Computed effects of sequence changes in a minibinder against a DUF2795 domain-containing protein

The target is a DUF2795 domain-containing protein from Actinomycetota.

Target sequence: MAMTYNLDNVIDGLSYPASGNDIIKALEDRNFPEDFMNEFKPMIKEKNFNSADDLHGWLSDNLTTHMAGLLGGATVHDLITRAKKTA

Starting binder sequence: SPKLEKKLREIILSVDKLIEIIGSNDLEVLKEIKKIAHILEVLLNNVVQNFAKEEGLDSADEVFKKHPEIKKANKNIKKLIKIAEKRLKELKNQ

Structure prediction before any mutation:
């Protein structure tokens, strides 16, 4: 089964050096979810990557930790609190 | 790897907590569930790819067979999105 959002194919298909804007456009061209893109764009906008390995490393260190840890953890807690108050 | 497994556990925990509140009638809660679920979908896709690389697996299906908890998380994320979309449409049409 193919994954809906194949980040590796986007990364490996870019011409390097690649800017944050190059990466953003490539993801948008592949219809990555707008909700994800709104969080991703500020993280990568000013970055530049010399190789696919550089980008893979940055994503491994930053994407899942930052987005899941900051948005998932803190945001989910606030959401549960709100849902309980309106139940 | 321990780092990858920690990321997976954090995703699973977030998914499970969102499922607990998917029954809310609060439009803002449902909008945020949909938003977070779309983010978690991309994150889990990346985690699956990294598990495949670390373990020498050729596909997401092989990752799902070896790690049923990842398969379950993937199914639950898609369920969250579908339920939230349906309920938002129902509430907005009232």
């Amino acid at each position: 089964m193919a994954m809906t959002y194949n980040l590796d194919n986007v990364i490996d298909g870019l011409s390097y050096p690649a800017s944050g804007n190059d990466i953003i456009k490539a993801l948008e061209d592949r219809n990555f979810p707008e909700d994800f893109m709104n969080e991703f764009k500020p993280m990568i906008k000013e970055k530049n990557f010399n190789s696919a390995d550089d980008l893979h490393g940055w994503l491994s260190d930053n994407l899942t930790t930052h987005m899941a840890g900051l948005l998932g953890g803190a945001t989910v807690h606030d959401l549960i609190t709100r849902a309980k108050k309106t139940a | 790897s321990p780092k990858l497994e920690k990321k997976l556990r954090e995703i699973i925990l977030s998914v499970d907590k969102l499922i607990e509140i998917i029954g809310s009638n609060d439009l803002e809660v449902l909008k945020e569930i949909k938003k977070i679920a779309h983010i978690l979908e991309v994150l889990l896709n990346n985690v699956v790819q990294n598990f495949a690389k670390e373990e020498g697996l050729d596909s997401a299906d092989e990752v799902f067979k070896k790690h049923p908890e990842i398969k379950k998380a993937n199914k639950n994320i898609k369920k969250l999105i579908k339920i939230a979309e349906k309920r938002l449409k129902e509430l907005k049409n009232q």

All structures and binding effects described here are predicted by computation, and none has been measured.

Round 1 makes the binder change H38N in helix 2, where the histidine rests against target P33 and D35. The calculation favors it, and the variant becomes the incumbent, the best design so far and the parent for further changes. N38 stays against target P33 and adds a hydrogen bond to D35, suggesting that a small amide suits this carboxylate better than the ring does.

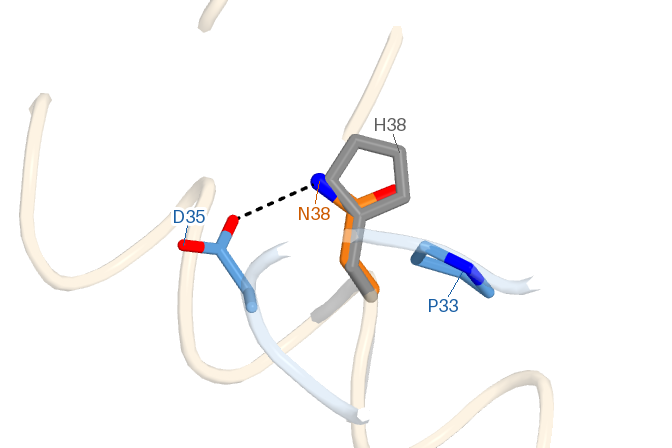
H38N beside target P33 and D35, with the old side chain gray, the new one orange and target residues blue. Only one of the repeated predictions is pictured each time, with dashes for its possible hydrogen bonds; the text follows the consensus of the predictions, so the two can differ.

Round 2 tests I39Y in helix 2, replacing an isoleucine that contacts target D35, F36 and L71. The modelled interaction gets weaker, and the change is dropped. The tyrosine reaches target F36, E39, L63, H66 and M67 and hydrogen-bonds to the L63 backbone. Binder E41 loses its hydrogen bond to target T4, but the contacts do not clearly explain the result.

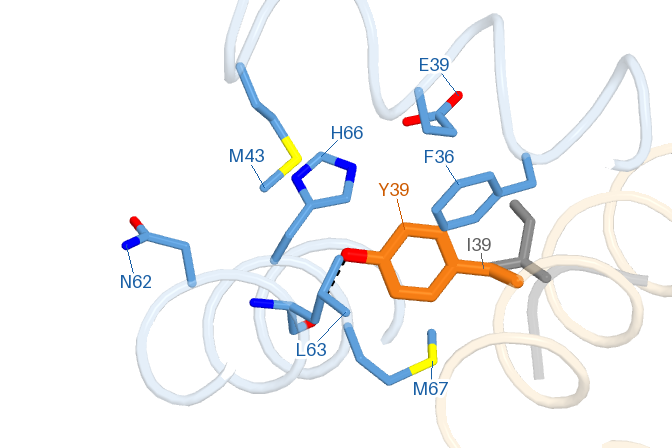
I39Y among target F36, E39, L63, H66 and M67.

Round 3 introduces E28Q at a helix 2 glutamate lying against target R82. Predicted affinity is essentially unchanged, so the incumbent stays. Glutamine keeps the contact, which implies that charge matters little here.

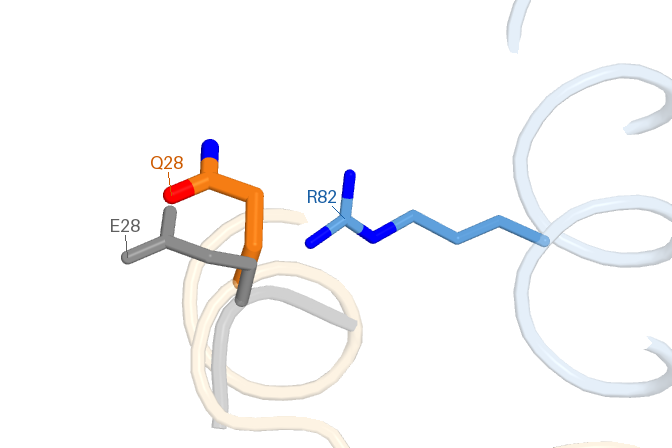
E28Q next to target R82.

Round 4 combines D26E/N46A/K78Y. Binder D26, in a loop, forms a salt bridge with target R82 and a hydrogen bond with T86. N46 grazes target L7, D8 and L63, and K78, in helix 4, hydrogen-bonds to target T4. The set is strongly disfavored by the calculation and is discarded. E26 retains only contact with target T86, A46 has no stable partner, and Y78 merely brushes target T4. The lost polar links are a likely cost, although their shares cannot be separated.

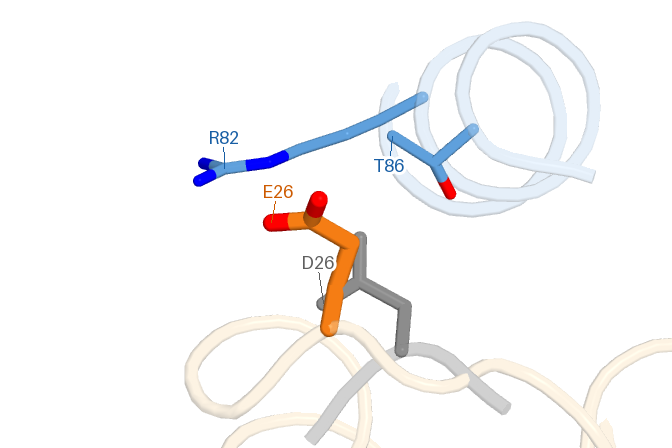
D26E with target R82 and T86.

Round 5 tries K17M/D26N/D61S. Binder K17, in helix 1, lies on target V76 and I80, D26 pairs with target R82 and T86, and D61, in helix 3, skims target A2. This variant is expected to be a weaker binder and is not kept. M17 adds contact with target H77, and S61 hydrogen-bonds to the target M1 backbone. Neutral N26 holds target T86 but loses the R82 salt bridge, which may outweigh those gains.

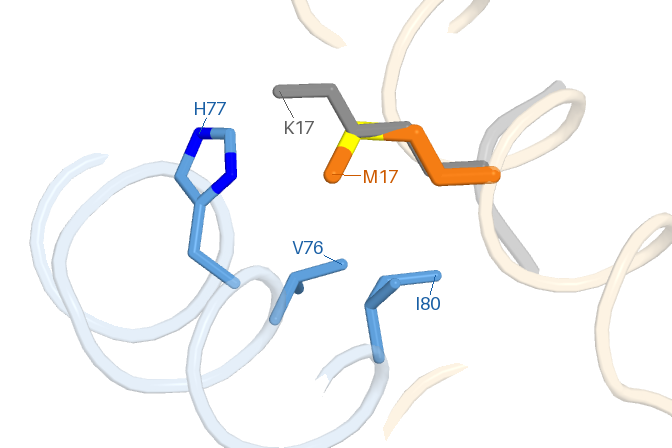
K17M against target V76, H77 and I80.

Round 6 applies K34L/N45I/Q49H, all in helix 2. Binder K34 hardly reaches target D35, N45 hydrogen-bonds to the backbone of target T4 and Y5, and Q49 to target N6 and the D8 backbone. The combination is expected to reduce affinity sharply, leaving the incumbent in place. L34 remains peripheral, and H49 hydrogen-bonds to target D8. I45 still meets target M3 and Y5, but its hydrocarbon side chain cannot satisfy their neighboring backbone polar groups, a plausible part of the penalty.

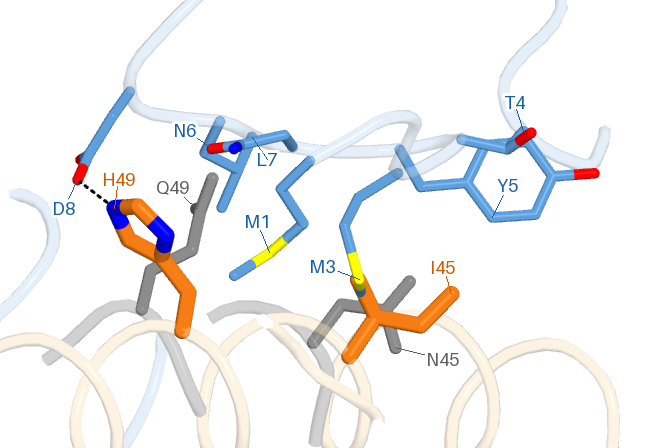
Q49H and N45I along target M3, T4, Y5, N6 and D8.

Round 7 makes E10D/S14L/E28R/V42T. In helix 1, E10 grazes target A68 and S14 has no consistent partner. In helix 2, E28 touches target R82, and V42 sits among target Y5, F32, P33 and F36. The set is computed to be highly unfavorable and is abandoned. No reliable bound arrangement emerges, so explanations are tentative: T42 would bring a hydroxyl into an aromatic pocket, and R28 a like charge beside target R82.

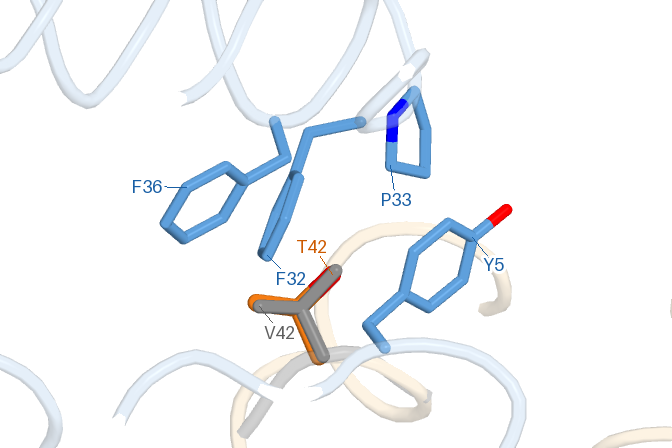
V42T, overlaid on the incumbent's pose, with target Y5, F32, P33 and F36.

Round 8 examines K7D/L18F/N45Q/N46F. In helix 1, K7 contacts target T64 and hydrogen-bonds to the S60 backbone, while L18 brushes target L79. Binder N45 bonds to the target T4 and Y5 backbone, and N46 only skims target L7, D8 and L63. The modelled interaction gets stronger, and all four changes carry forward. F46 settles against target L7, H56, L59, S60 and L63, and F18 against target V76 and L79. Q45 preserves the bond to target Y5, and D7 touches target T64 and M67. Aromatic rings covering underused hydrophobic surface probably help, though no change is isolated.

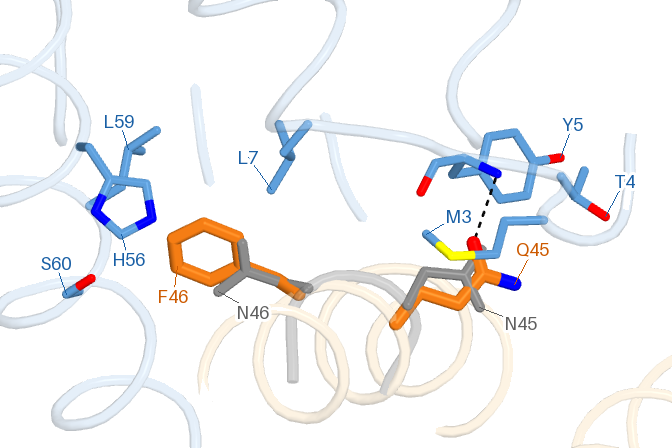
N46F and N45Q with target M3, T4, Y5, L7, H56, L59 and S60.

Round 9 returns to I39Y, with the isoleucine now touching target D35, F36, E39 and L70. Here the change is expected to enhance affinity, and it joins the incumbent. Y39 makes the same target contacts as in round 2, including the hydrogen bond to the L63 backbone, and also reaches L70. Its value evidently depends on the surrounding binder sequence, perhaps because the round 8 changes seat the helix differently.

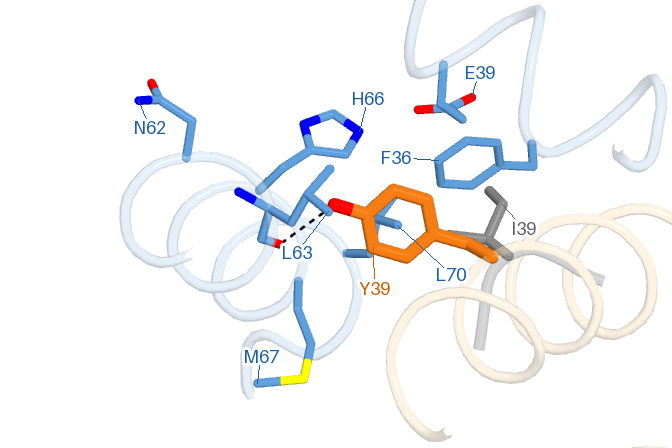
I39Y with target F36, E39, L63, H66, M67 and L70.

Round 10 introduces I21E/D26P/E32P/F46Y. Binder I21, in helix 1, covers target L79, I80 and A83, and D26 forms its salt bridge with target R82. E32 touches target L79, and F46 meets target L7, H56, L59 and S60. A much weaker binder is expected, and the set is dropped. Y46 gains a hydrogen bond to target H56 and P32 stays on target L79, but E21 keeps only target I80, and P26 trades the salt bridge for contact with target A83. Charge on a hydrophobic patch, the lost ion pair and proline within helix 2 could each contribute.

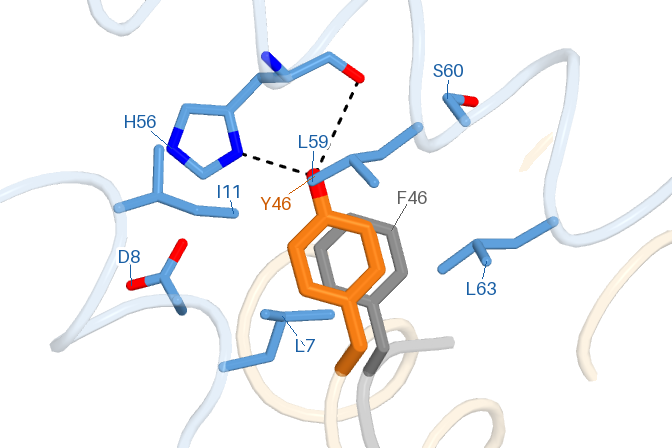
F46Y among target L7, D8, I11, H56, L59, S60 and L63.

Round 11 tests E28T/V42E/F46Q. Binder E28 adjoins target R82, V42 occupies the pocket of target Y5, L7, F32, P33 and F36, and F46 lies between target L7 and L59. The calculation heavily disfavors the variant, which is set aside. Its placement on the target is too uncertain to assign contacts, but polar groups at two hydrophobic sites would presumably be costly to bury.

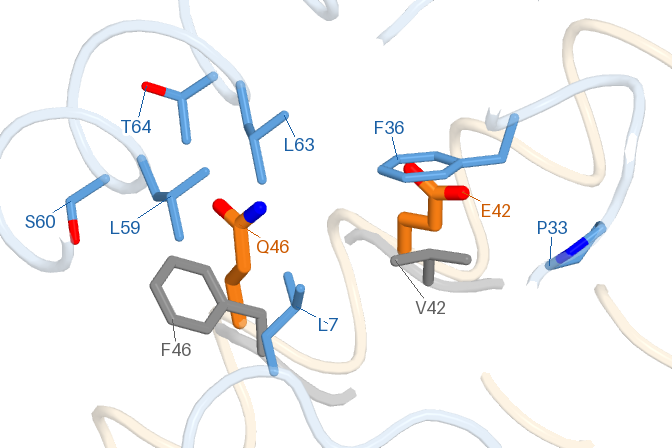
F46Q and V42E, overlaid on the incumbent's pose, near target L7, P33, F36, L59, S60 and L63.

Round 12 makes V42I alone, in the pocket formed by target Y5, L7, F32, P33 and F36. It is computed to be unfavorable, and valine stays. Isoleucine touches the same residues, so its extra carbon finds no new partner and may crowd the site.

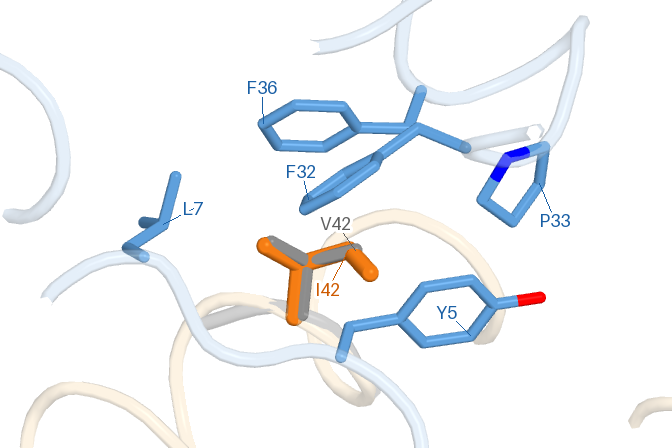
V42I within target Y5, L7, F32, P33 and F36.

Round 13 tries S14V, where the serine now touches target L71. The calculation shows no clear preference, and serine is retained. V14 keeps that contact while binder F18 loses its own with target L71, possibly cancelling any gain.

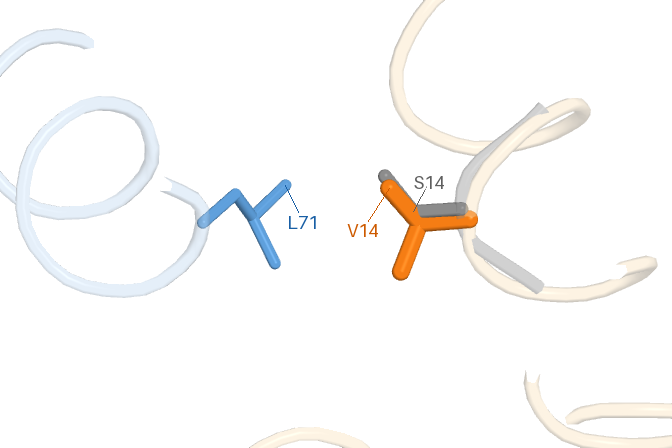
S14V beside target L71.

Round 14 combines K35R/V42P/Q49L in helix 2. Binder K35 forms a salt bridge with target E39, V42 fills its aromatic pocket, and Q49 now only grazes target M3, N6 and D8. The result is expected to be a stronger binder and becomes the incumbent. R35 keeps the salt bridge and adds target D35, and L49 lies more fully against target M3, N6 and D8. P42 retains target Y5, F32, P33 and F36, though not L7. Proline often strains helices, but its compact nonpolar ring may suit this pocket. Credit belongs to the set as a whole.

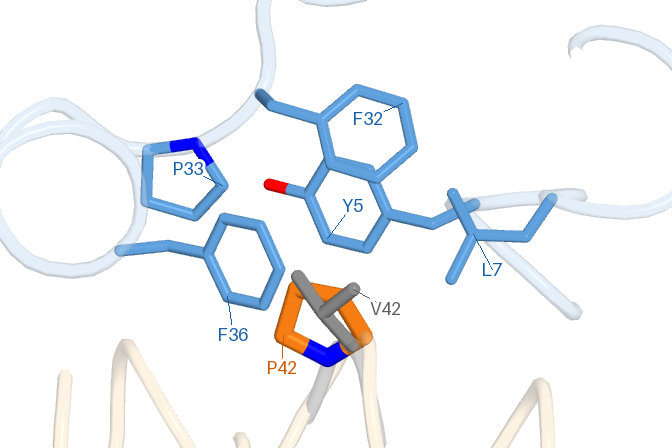
V42P with target Y5, L7, F32, P33 and F36.

Round 15 places D7P at an aspartate touching target T64 and M67. The modelled interaction is about as strong as before, and the change is not adopted. Proline reaches both residues, suggesting that the carboxylate is dispensable.

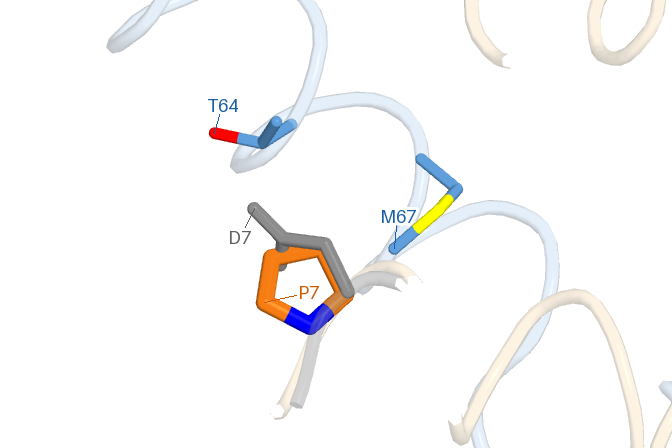
D7P against target T64 and M67.

Round 16 tests E10S, shortening a side chain that lies on target M67 and L71. Expected affinity hardly moves, and the incumbent stands. S10 only brushes target L71, so the glutamate's contacts appear to contribute little.

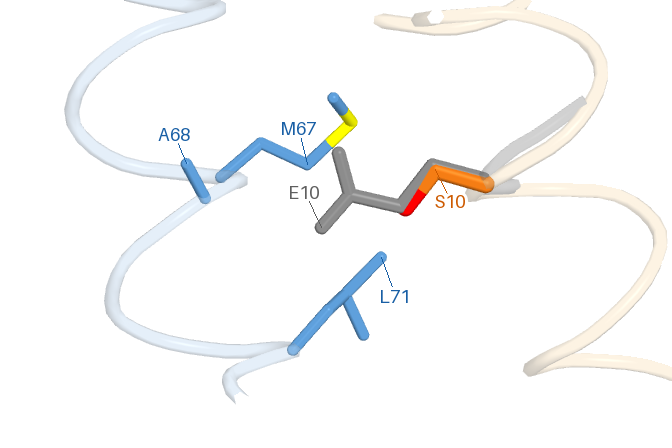
E10S near target M67, A68 and L71.

Round 17 applies E10I/I11W/Q45G/L49R. Binder E10 touches target M67 and L71, I11 touches target M67, Q45 hydrogen-bonds to the target T4 and Y5 backbone, and L49 covers target M3, N6 and D8. The set is expected to reduce affinity and is discarded. I10 makes little contact, W11 spreads over target T64, M67 and L71, and R49 bonds to the target Y5 backbone. G45 gives up the glutamine's hydrogen bonds and may loosen the helix, perhaps outweighing the additions.

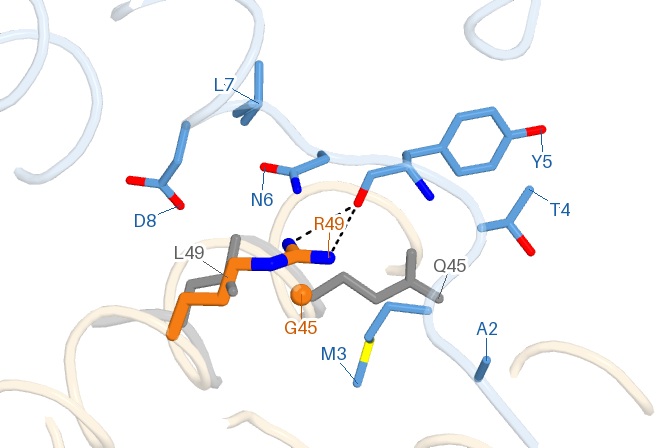
L49R and Q45G along target M3, T4, Y5, N6 and D8.

Round 18 makes D7N/Y39L/Q45N. Binder D7 touches target T64 and M67, Y39 extends from target F36 to L70, and Q45 bonds to the target T4 and Y5 backbone. These changes are disfavored by the calculation and are not kept. N7 hydrogen-bonds to target T64, and N45 keeps the bond to target T4 but not Y5. L39 loses target L63, H66 and L70, along with the tyrosine's hydrogen bond, a likely but unisolated cause.

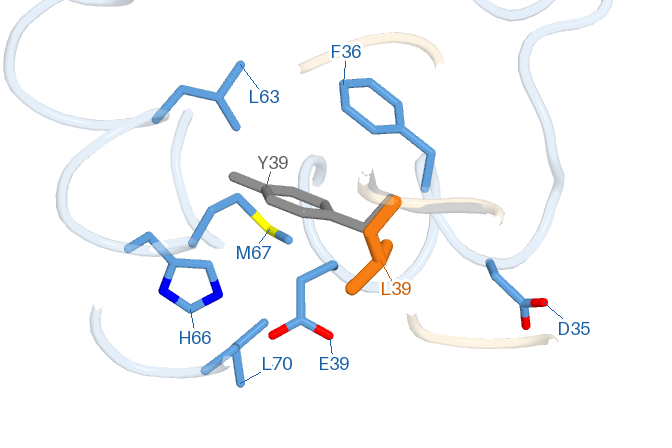
Y39L among target D35, F36, E39, L63, H66, M67 and L70.

The best design overall is the round 14 incumbent, which carries K7D/L18F/K35R/H38N/I39Y/V42P/N45Q/N46F/Q49L. It is expected to be a much stronger binder than the starting design, and its interface is predicted with confidence.

Final binder sequence: SPKLEKDLREIILSVDKFIEIIGSNDLEVLKEIKRIANYLEPLLQFVVLNFAKEEGLDSADEVFKKHPEIKKANKNIKKLIKIAEKRLKELKNQ

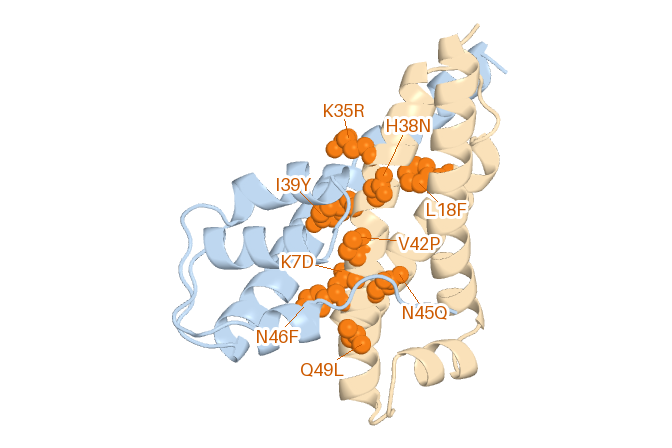
The final complex, with the target pale blue, the binder pale orange and side chains that differ from the start as orange spheres.

The predictions favor an interface carried by binder helix 2. They prefer a compact nonpolar residue at position 42, proline or valine, against target Y5, F32, P33 and F36, and phenylalanine at 46 against target L7 and L59. Tyrosine at 39 reaches the target L63 backbone, but is favored only once the round 8 changes are present. Around this core, the preferred designs have asparagine at 38 for target D35, an amide at 45 for the target T4 and Y5 backbone, arginine at 35 for target E39, and leucine at 49 beside target M3. Binder F18 and I21 cover the hydrophobic surface from target L71 to A83, and D26 pairs with target R82. Binder positions 7, 10, 14 and 28 tolerate the single changes tried.

The predictions argue against isoleucine at binder position 42 and, on the less direct evidence of combined changes, against polar replacements at 21, 42 and 46, removing the amide at 45, and replacing D26. Extra contacts alone do not ensure a stronger modelled interaction.